Interviewer: An arginine sits in a loop between helices of our target, a CsbD family protein from Hyphomicrobiales, facing an antibody Fv.

The target is MDWNRVEGNWKQIKGKVKEQWGRLTDDDLDVIAGKRDQLEGKIQDRYGLEKDRVRTEIDEWYKRQGW

The starting design is VH: QVQLLESGAVLARPGTSVKISCKASGFTLRMTYMHWVKQRPGQGLEWIGGNLPGYGKTMYDPKFQGRVTITADTSTSTVFMELSSLRSEDTAVYYCAREGDGNIAYWGQGTLVTVSS VL: DIQMTQSPSSLSASVGDRVTITCKASQDIKKFLSWYQQKPEKAPKSLIYYADNLEDGVPSRFSGSGSGTDYTLTISSLQPEDFATYYCLQANAPPWTFGGGTKVEIK

Predicted structure:
Amino acid sequence: MDWNRVEGNWKQIKGKVKEQWGRLTDDDLDVIAGKRDQLEGKIQDRYGLEKDRVRTEIDEWYKRQGW
Amino acid sequence: QVQLLESGAVLARPGTSVKISCKASGFTLRMTYMHWVKQRPGQGLEWIGGNLPGYGKTMYDPKFQGRVTITADTSTSTVFMELSSLRSEDTAVYYCAREGDGNIAYWGQGTLVTVSS
Amino acid sequence: DIQMTQSPSSLSASVGDRVTITCKASQDIKKFLSWYQQKPEKAPKSLIYYADNLEDGVPSRFSGSGSGTDYTLTISSLQPEDFATYYCLQANAPPWTFGGGTKVEIK
């Protein structure tokens, strides 16, 4: 997994993130700015899920994108 | 397209229970909160509670705590709400709904529950 | 619990009028405020989310504004199909709470 591609292409990718995690606001997406740890924290906060569960969901989502 | 199809109207007696189903299509019940909303005849909307299917996470308005149970079967893409110890004030339309962008974006057609005295 | 005070409870207006409906929260809801339209014997329809984002397919005469505790739905030029009851919803903290509703009657 090369998360640097996500960070470097955040403007193009953040719409797909919002589509997957509708609880994330546009302001949240700006704070995240493509950083994985920020995405994890915001999903954890908005969804009330455990950190390990959130990491699994992000990994599975990334794999489905085919990057 | 997102669709939510609720089970049919129910005529019930006081003190009994009702379980309403909501079949979801056009999306996966993964990482999507589902909600239930009550509306008495001629009255406003009242949030009952919701769940995150497959994760065992459920929320209830305290006014319904102890009488309502929200569950899901992700293999059939169906969510359920069971309301027990029915009374006349439980006569209402019950909507199942899908959360969208931090709001209740998609609504089922509603299930009329009538509690006869 | 966060209380939502919606006003007015009802109003009568003519086609073409500008209509304003307000919701006031008992505490900061951080723009987690949405607006719904409900016609008789129909499910509610989502109009606006996160205070000011228009749902797809909703006419541009509808707009939302506000922050903190004070939020407004505006219909810039009322049409005959806008006869309905309107509700706000706060989704900042459980229990989620609706405003009491505003019935809009067209004269």

What kind of evidence do we have?

Designer: Every structure and outcome here is a computed prediction, with no assay behind it. That arginine is target Arg23, and numbering runs sequentially along each chain.

Interviewer: First comes heavy-chain Y55E + light-chain N53V. Tyr55, in CDR-H2, lies against target Leu49, Arg53 and Glu57, hydrogen-bonding to the last; Asn53 grazes target Asp26. Does the variant bind more or less avidly?

Designer: Less avidly, the prediction says. No reliable pose emerges, but glutamate might be repelled by target Glu57.

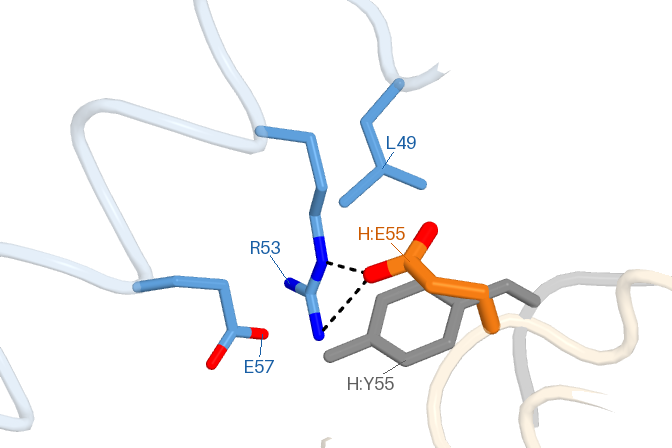
Heavy-chain Y55E by target Leu49, Arg53 and Glu57, with the old side chain gray, the new orange and target residues blue. Only one of the repeated predictions is pictured each time, with dashes for its possible hydrogen bonds; the text goes by what most predictions agree on, which may be fewer bonds.

Interviewer: Next is heavy-chain Y33H+L52V + light-chain Y50K. Tyr33 touches target Arg23 and Tyr47, bonding to the latter's backbone. Leu52 touches target Leu49; Tyr50 touches target Thr25 and hydrogen-bonds to Asp27. Would binding stay the same?

Designer: No, it is predicted to fall sharply. The pose is uncertain; three packing residues change together, so none can be singled out.

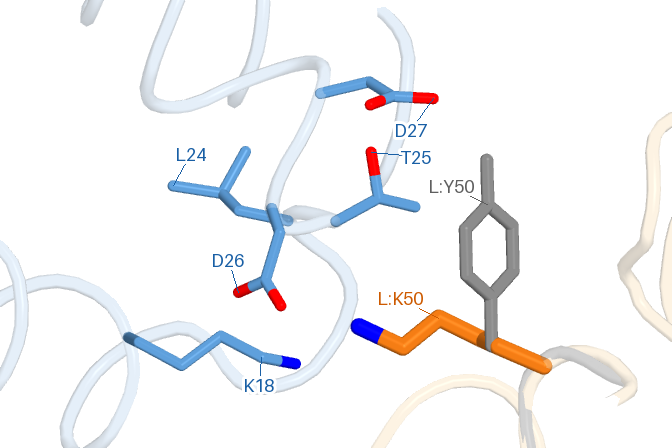
Light-chain Y50K near target Thr25 and Asp27, overlaid on the earlier pose.

Interviewer: Heavy-chain Y33L+K57L+E99W replaces Tyr33, Lys57 against target Gly48, and Glu99, salt-bridged to target Arg23. I claim it binds better. Agree?

Designer: Disagree; it is modelled as far worse, with no dependable pose. Removing the arginine's charge partner may contribute.

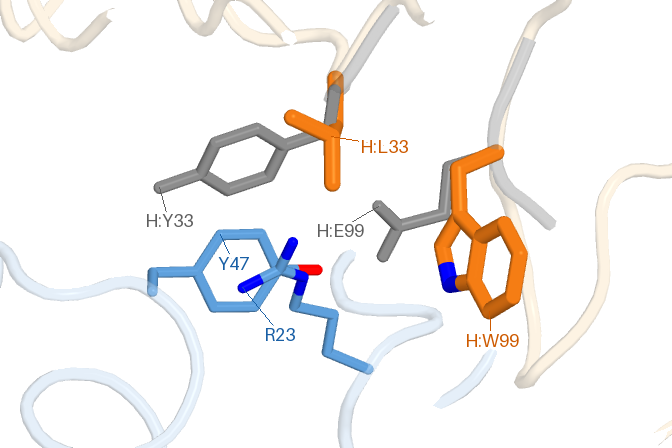
Heavy-chain E99W+Y33L near target Arg23 and Tyr47, overlaid on the earlier pose.

Interviewer: Heavy-chain R30K+Y33W+E99Y changes both residues facing target Arg23, plus Arg30, salt-bridged to target Glu57. How would binding shift?

Designer: It is predicted to weaken greatly. The binder cannot be placed reliably, but larger rings might crowd the arginine while leaving its charge unpaired.

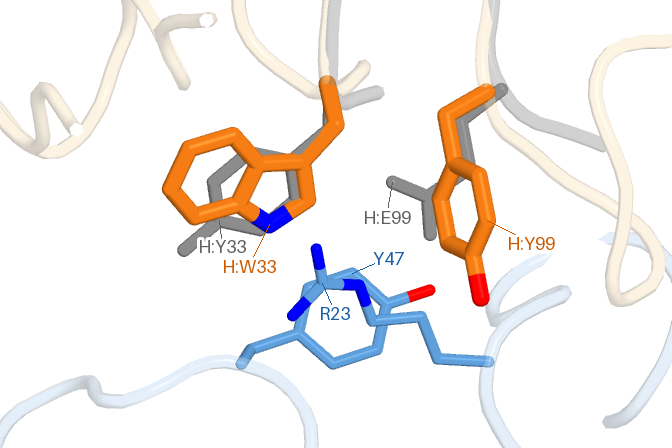
Heavy-chain Y33W+E99Y near target Arg23 and Tyr47, overlaid on the earlier pose.

Interviewer: Heavy-chain L52A+K57E+D101W alters the contacts with target Leu49 and Gly48, and Asp101's salt bridge to target Lys18. Is affinity expected to increase?

Designer: No, a large decrease is expected. Without a trustworthy pose, lost packing and altered charge are both plausible causes.

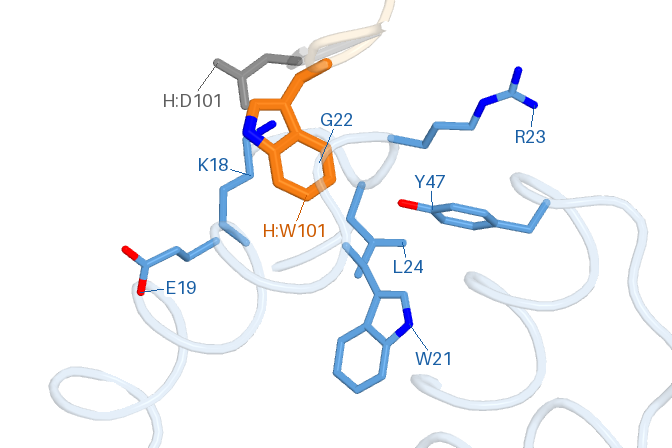
Heavy-chain D101W near target Lys18, Gly22 and Arg23, overlaid on the earlier pose.

Interviewer: Heavy-chain Y33R+Y55F+G100F replaces both interface tyrosines of that chain and Gly100, which brushes target Gly22 and Arg23. Would this variant be preferred?

Designer: No, the starting design is predicted to bind far better. The pose is unresolved, though a new arginine could repel target Arg23.

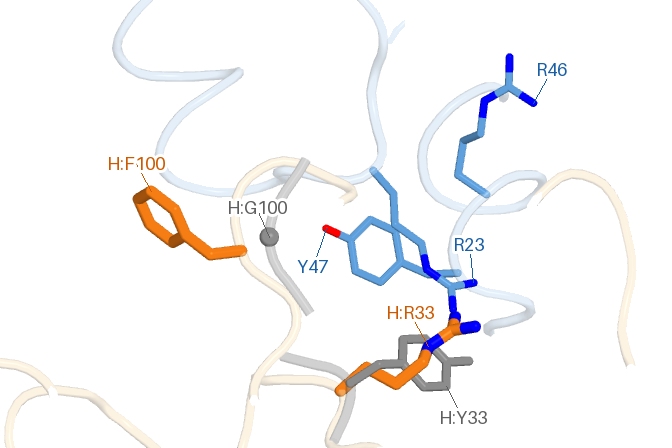
Heavy-chain Y33R+G100F near target Arg23, Arg46 and Tyr47, overlaid on the earlier pose.

Interviewer: Take heavy-chain L29Y+G100V + light-chain A91D. Gly100 only skims the target, and Leu29 and Ala91 make no lasting contact. More or less avid?

Designer: More avid, by prediction, so this becomes the best design so far. The backbones of heavy-chain Tyr29 and Tyr55 bond to target Gln20 and Arg53 respectively, while Val100 makes no steady contact. Light-chain Asp91's backbone bonds to target Arg23, and light-chain Phe32 reaches target Arg46. The salt bridges to target Glu57 and Lys18 disappear, as does Tyr55's bond to Glu57. An extra acid near the arginine may help, but this trial cannot apportion credit.

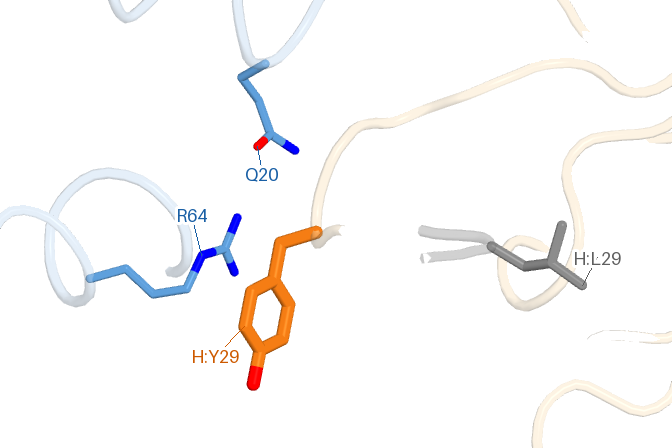
Heavy-chain L29Y near target Gln20 and Arg64, with the old binder overlaid on the new pose.

Interviewer: On that design comes heavy-chain K57M+G102L. Lys57 touches target Gly48 and bonds to its backbone; Gly102 shares a backbone hydrogen bond with target Gly22. Would binding remain the same?

Designer: No, it is predicted to increase, and both substitutions stay. Met57 still rests on Gly48, and Leu102 lies against target Arg23, although light-chain Tyr50 loses its bond to target Asp27. Added nonpolar packing may outweigh the lost hydrogen bonds.

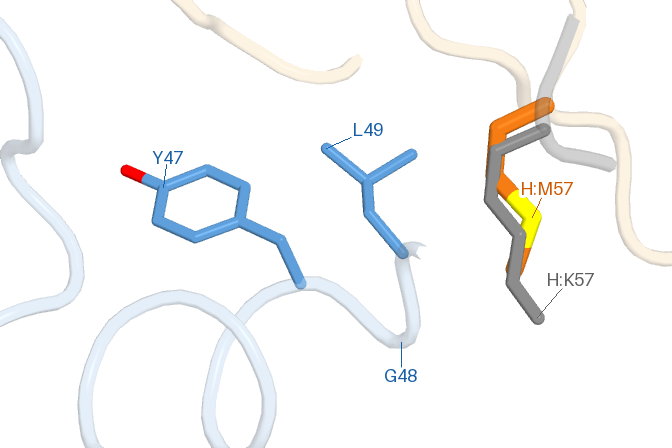
Heavy-chain K57M beside target Tyr47, Gly48 and Leu49.

Interviewer: Now heavy-chain M31E. Met31, in CDR-H1, nestles among target Trp21, Tyr47, Leu49 and Glu57, its backbone bonding to Gln20 and Tyr47. Suppose I say the variant binds better?

Designer: I disagree; predicted binding is far worse, and no convincing pose forms. Burying a charge in a largely hydrophobic patch, beside another glutamate, is probably costly.

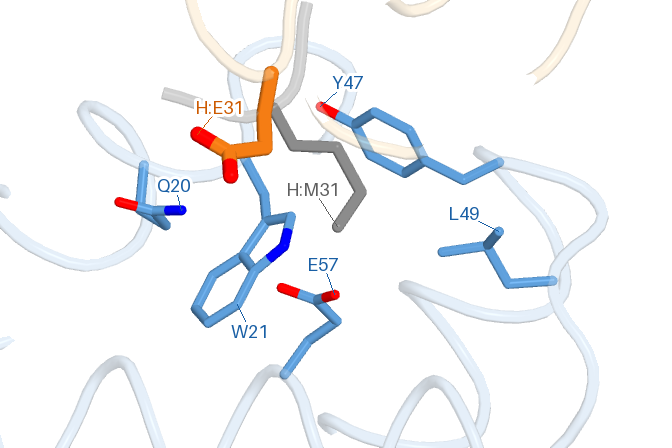
Heavy-chain M31E among target Trp21, Tyr47, Leu49 and Glu57.

Interviewer: In light-chain K30R+D91T, Lys30 has no steady partner, while Asp91, in CDR-L3, now holds target Arg23 by a salt bridge and a backbone bond. Which way does binding move?

Designer: Steeply down, in the model. Thr91 loses contact, and light-chain Arg30 brings like charge near target Arg46. Heavy-chain contacts with target Gln20, Glu19 and Arg53 are lost, despite restored bonds to Glu57 and Lys18. Either substitution could be responsible.

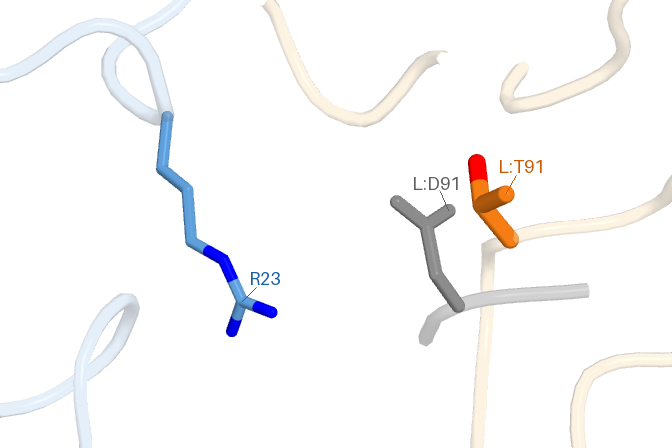
Light-chain D91T, from the paired substitution, beside target Arg23.

Interviewer: And light-chain D91T alone, replacing that same partner of target Arg23? Is higher affinity expected?

Designer: No, a large drop is expected. Thr91 again makes no steady contact. Heavy-chain Gly54 and Tyr55 lose their backbone bonds to target Arg53, though Tyr55 regains its bond to Glu57. This substitution suffices for the loss, suggesting the acid anchors the pose.

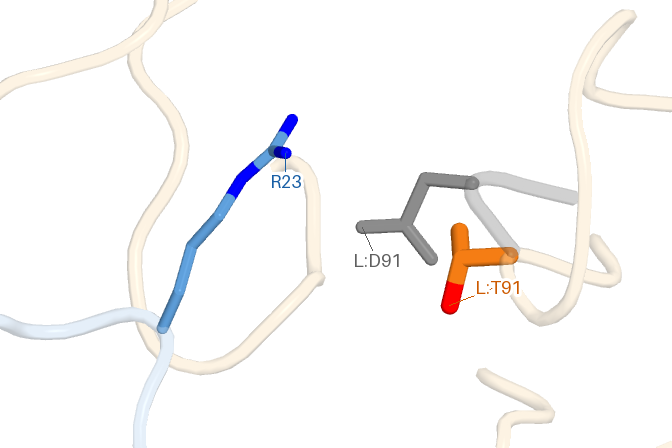
Light-chain D91T alone beside target Arg23.

Interviewer: Heavy-chain Y55D replaces a ring lying on target Arg53 and Glu57, at a position whose backbone bonds to Arg53. Would it be preferred?

Designer: No, the best design so far is predicted to bind better. Asp55 forms a salt bridge with Arg53, but the Glu57 packing goes, along with the backbone bonds from heavy-chain positions 54 and 55. An acid seems a poor trade for the ring, consistent with the earlier glutamate.

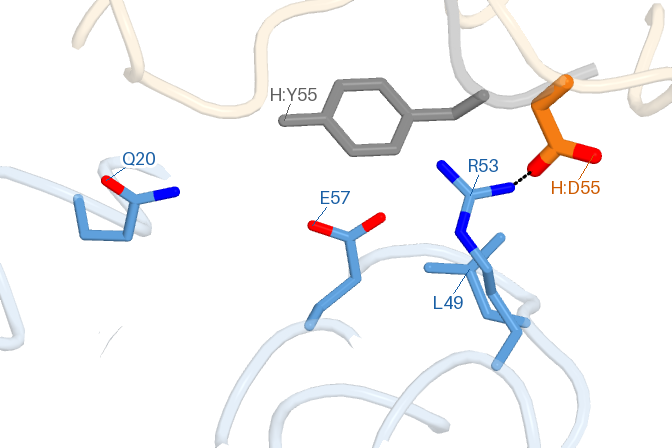
Heavy-chain Y55D near target Leu49, Arg53 and Glu57.

Interviewer: Light-chain W96L changes a CDR-L3 tryptophan resting against target Arg23. Is binding more or less avid?

Designer: Much less, the model suggests. Leu96 makes no lasting contact. A broad aromatic face can offer arginine a cation–pi interaction, which the smaller leucine cannot.

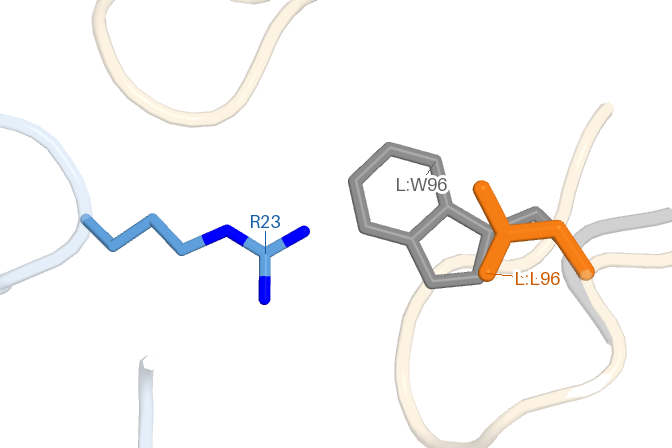
Light-chain W96L beside target Arg23.

Interviewer: Heavy-chain Y33F removes the hydroxyl from a tyrosine that touches target Arg23 and bonds to Tyr47's backbone. With only that difference, is binding unchanged?

Designer: No, it is predicted to increase, making this the best design so far. Phe33 gives up the hydrogen bond but lies against both Arg23 and Tyr47. The ring may settle better without a polar group to accommodate.

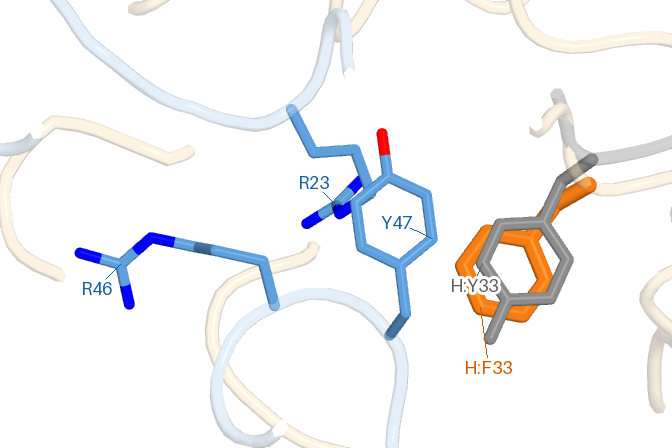
Heavy-chain Y33F near target Arg23, Arg46 and Tyr47.

Interviewer: Consider heavy-chain Y55L + light-chain F32W+D52N. Tyr55 covers target Arg53 and Glu57, Phe32 touches target Thr25 and Arg46, and Asp52 has no steady contact. A better binder: agree or disagree?

Designer: Disagree; it is computed to be far worse. With no credible pose, I can only suspect the removal of one contacting ring or the enlargement of another.

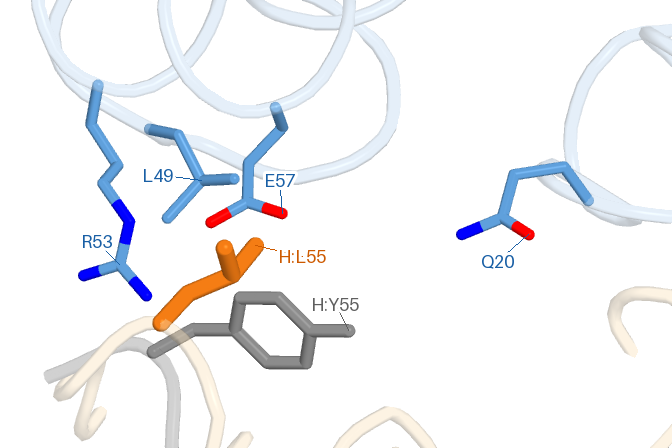
Heavy-chain Y55L near target Arg53 and Glu57, overlaid on the earlier pose.

Interviewer: Heavy-chain L102Q replaces the CDR-H3 leucine against target Arg23. How does binding respond?

Designer: It is predicted to weaken markedly. Gln102 touches target Arg23 and Thr25 and bonds to Gly22's backbone, while heavy-chain Gly54 loses its bond to target Arg53. The contacts alone hardly explain so large a drop; perhaps shedding water from the amide costs more than its bond repays.

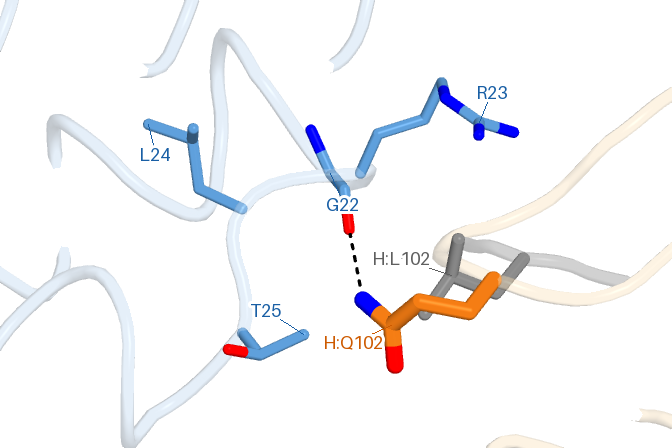
Heavy-chain L102Q near target Gly22, Arg23 and Thr25.

Interviewer: Heavy-chain L102D + light-chain F32E+Y50N changes that leucine, Phe32 on target Thr25 and Arg46, and Tyr50 on Thr25. Should affinity rise?

Designer: No, a steep fall is expected, and the pose is unclear. Even near arginines, small polar or acidic groups may not replace hydrophobic packing.

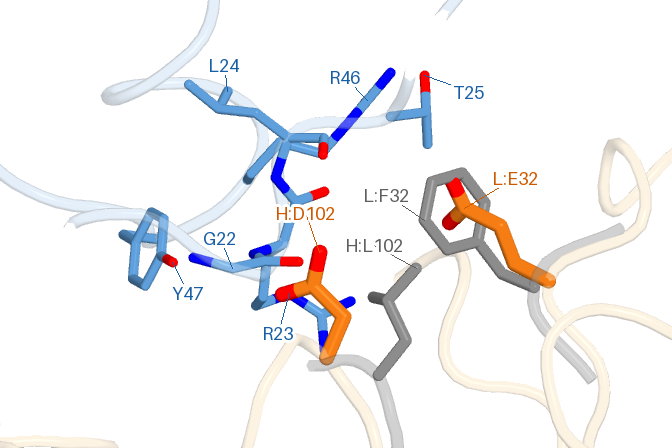
Light-chain F32E + heavy-chain L102D near target Arg23, Thr25 and Arg46, overlaid on the earlier pose.

Interviewer: In heavy-chain R30D+F33N, Arg30 bonds to target Glu19's backbone, and Phe33 touches target Arg23 and Tyr47. Is this variant preferable?

Designer: No, the best design so far is predicted to bind far better. No firm pose appears; losing the ring or placing an acid near Glu19 could each hurt.

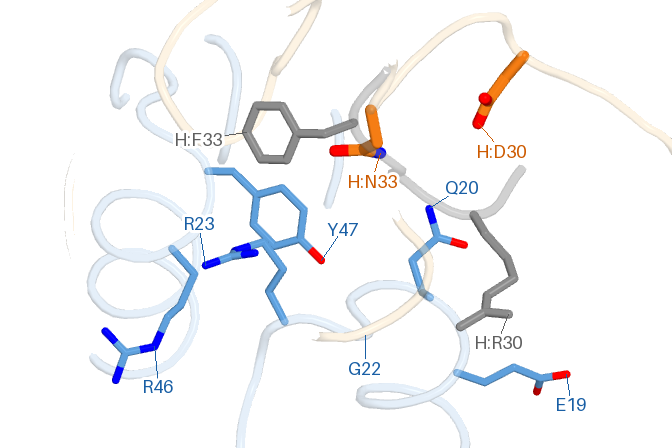
Heavy-chain F33N+R30D near target Glu19, Arg23 and Tyr47, overlaid on the earlier pose.

Interviewer: Which design is best overall?

Designer: The one carrying heavy-chain L29Y+Y33F+K57M+G100V+G102L + light-chain A91D. It is predicted to bind far better than the start, with moderate confidence in its interface.

Its sequence is VH: QVQLLESGAVLARPGTSVKISCKASGFTYRMTFMHWVKQRPGQGLEWIGGNLPGYGMTMYDPKFQGRVTITADTSTSTVFMELSSLRSEDTAVYYCAREVDLNIAYWGQGTLVTVSS VL: DIQMTQSPSSLSASVGDRVTITCKASQDIKKFLSWYQQKPEKAPKSLIYYADNLEDGVPSRFSGSGSGTDYTLTISSLQPEDFATYYCLQDNAPPWTFGGGTKVEIK

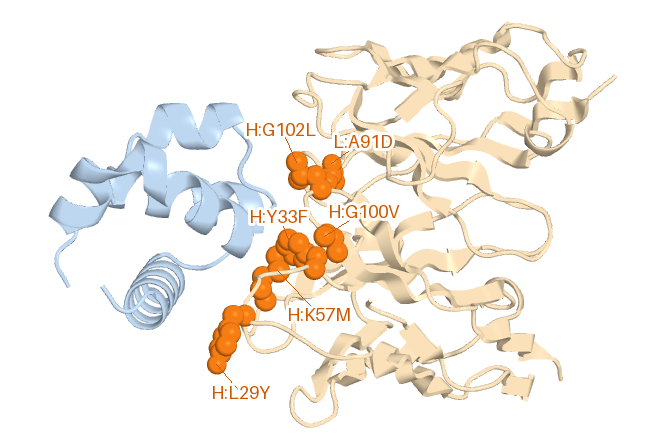
The final complex, with the target pale blue, the binder pale orange and side chains differing from the start as orange spheres.

Interviewer: So what does this target want?

Designer: The predictions favor enclosing target Arg23 with acids, rings and nonpolar packing. Single substitutions support aspartate at light-chain 91, tryptophan at light-chain 96, phenylalanine at heavy-chain 33 and leucine at heavy-chain 102. Heavy-chain Glu99 supplies another salt bridge, though it is never tested alone.

They also favor hydrophobic heavy-chain Met31 against target Trp21, Tyr47 and Leu49, and heavy-chain Tyr55 across target Arg53 and Glu57. With less direct evidence, heavy-chain Leu52 and Met57 help cover target Leu49, and light-chain Phe32 and Tyr50 cover target Thr25.

They disfavor acids at heavy-chain 31 and 55, polar replacements for heavy-chain Leu102, and removing the acid or aromatic rings around target Arg23. At these positions, a new hydrogen bond or salt bridge is not predicted to make up for a side chain that packs well.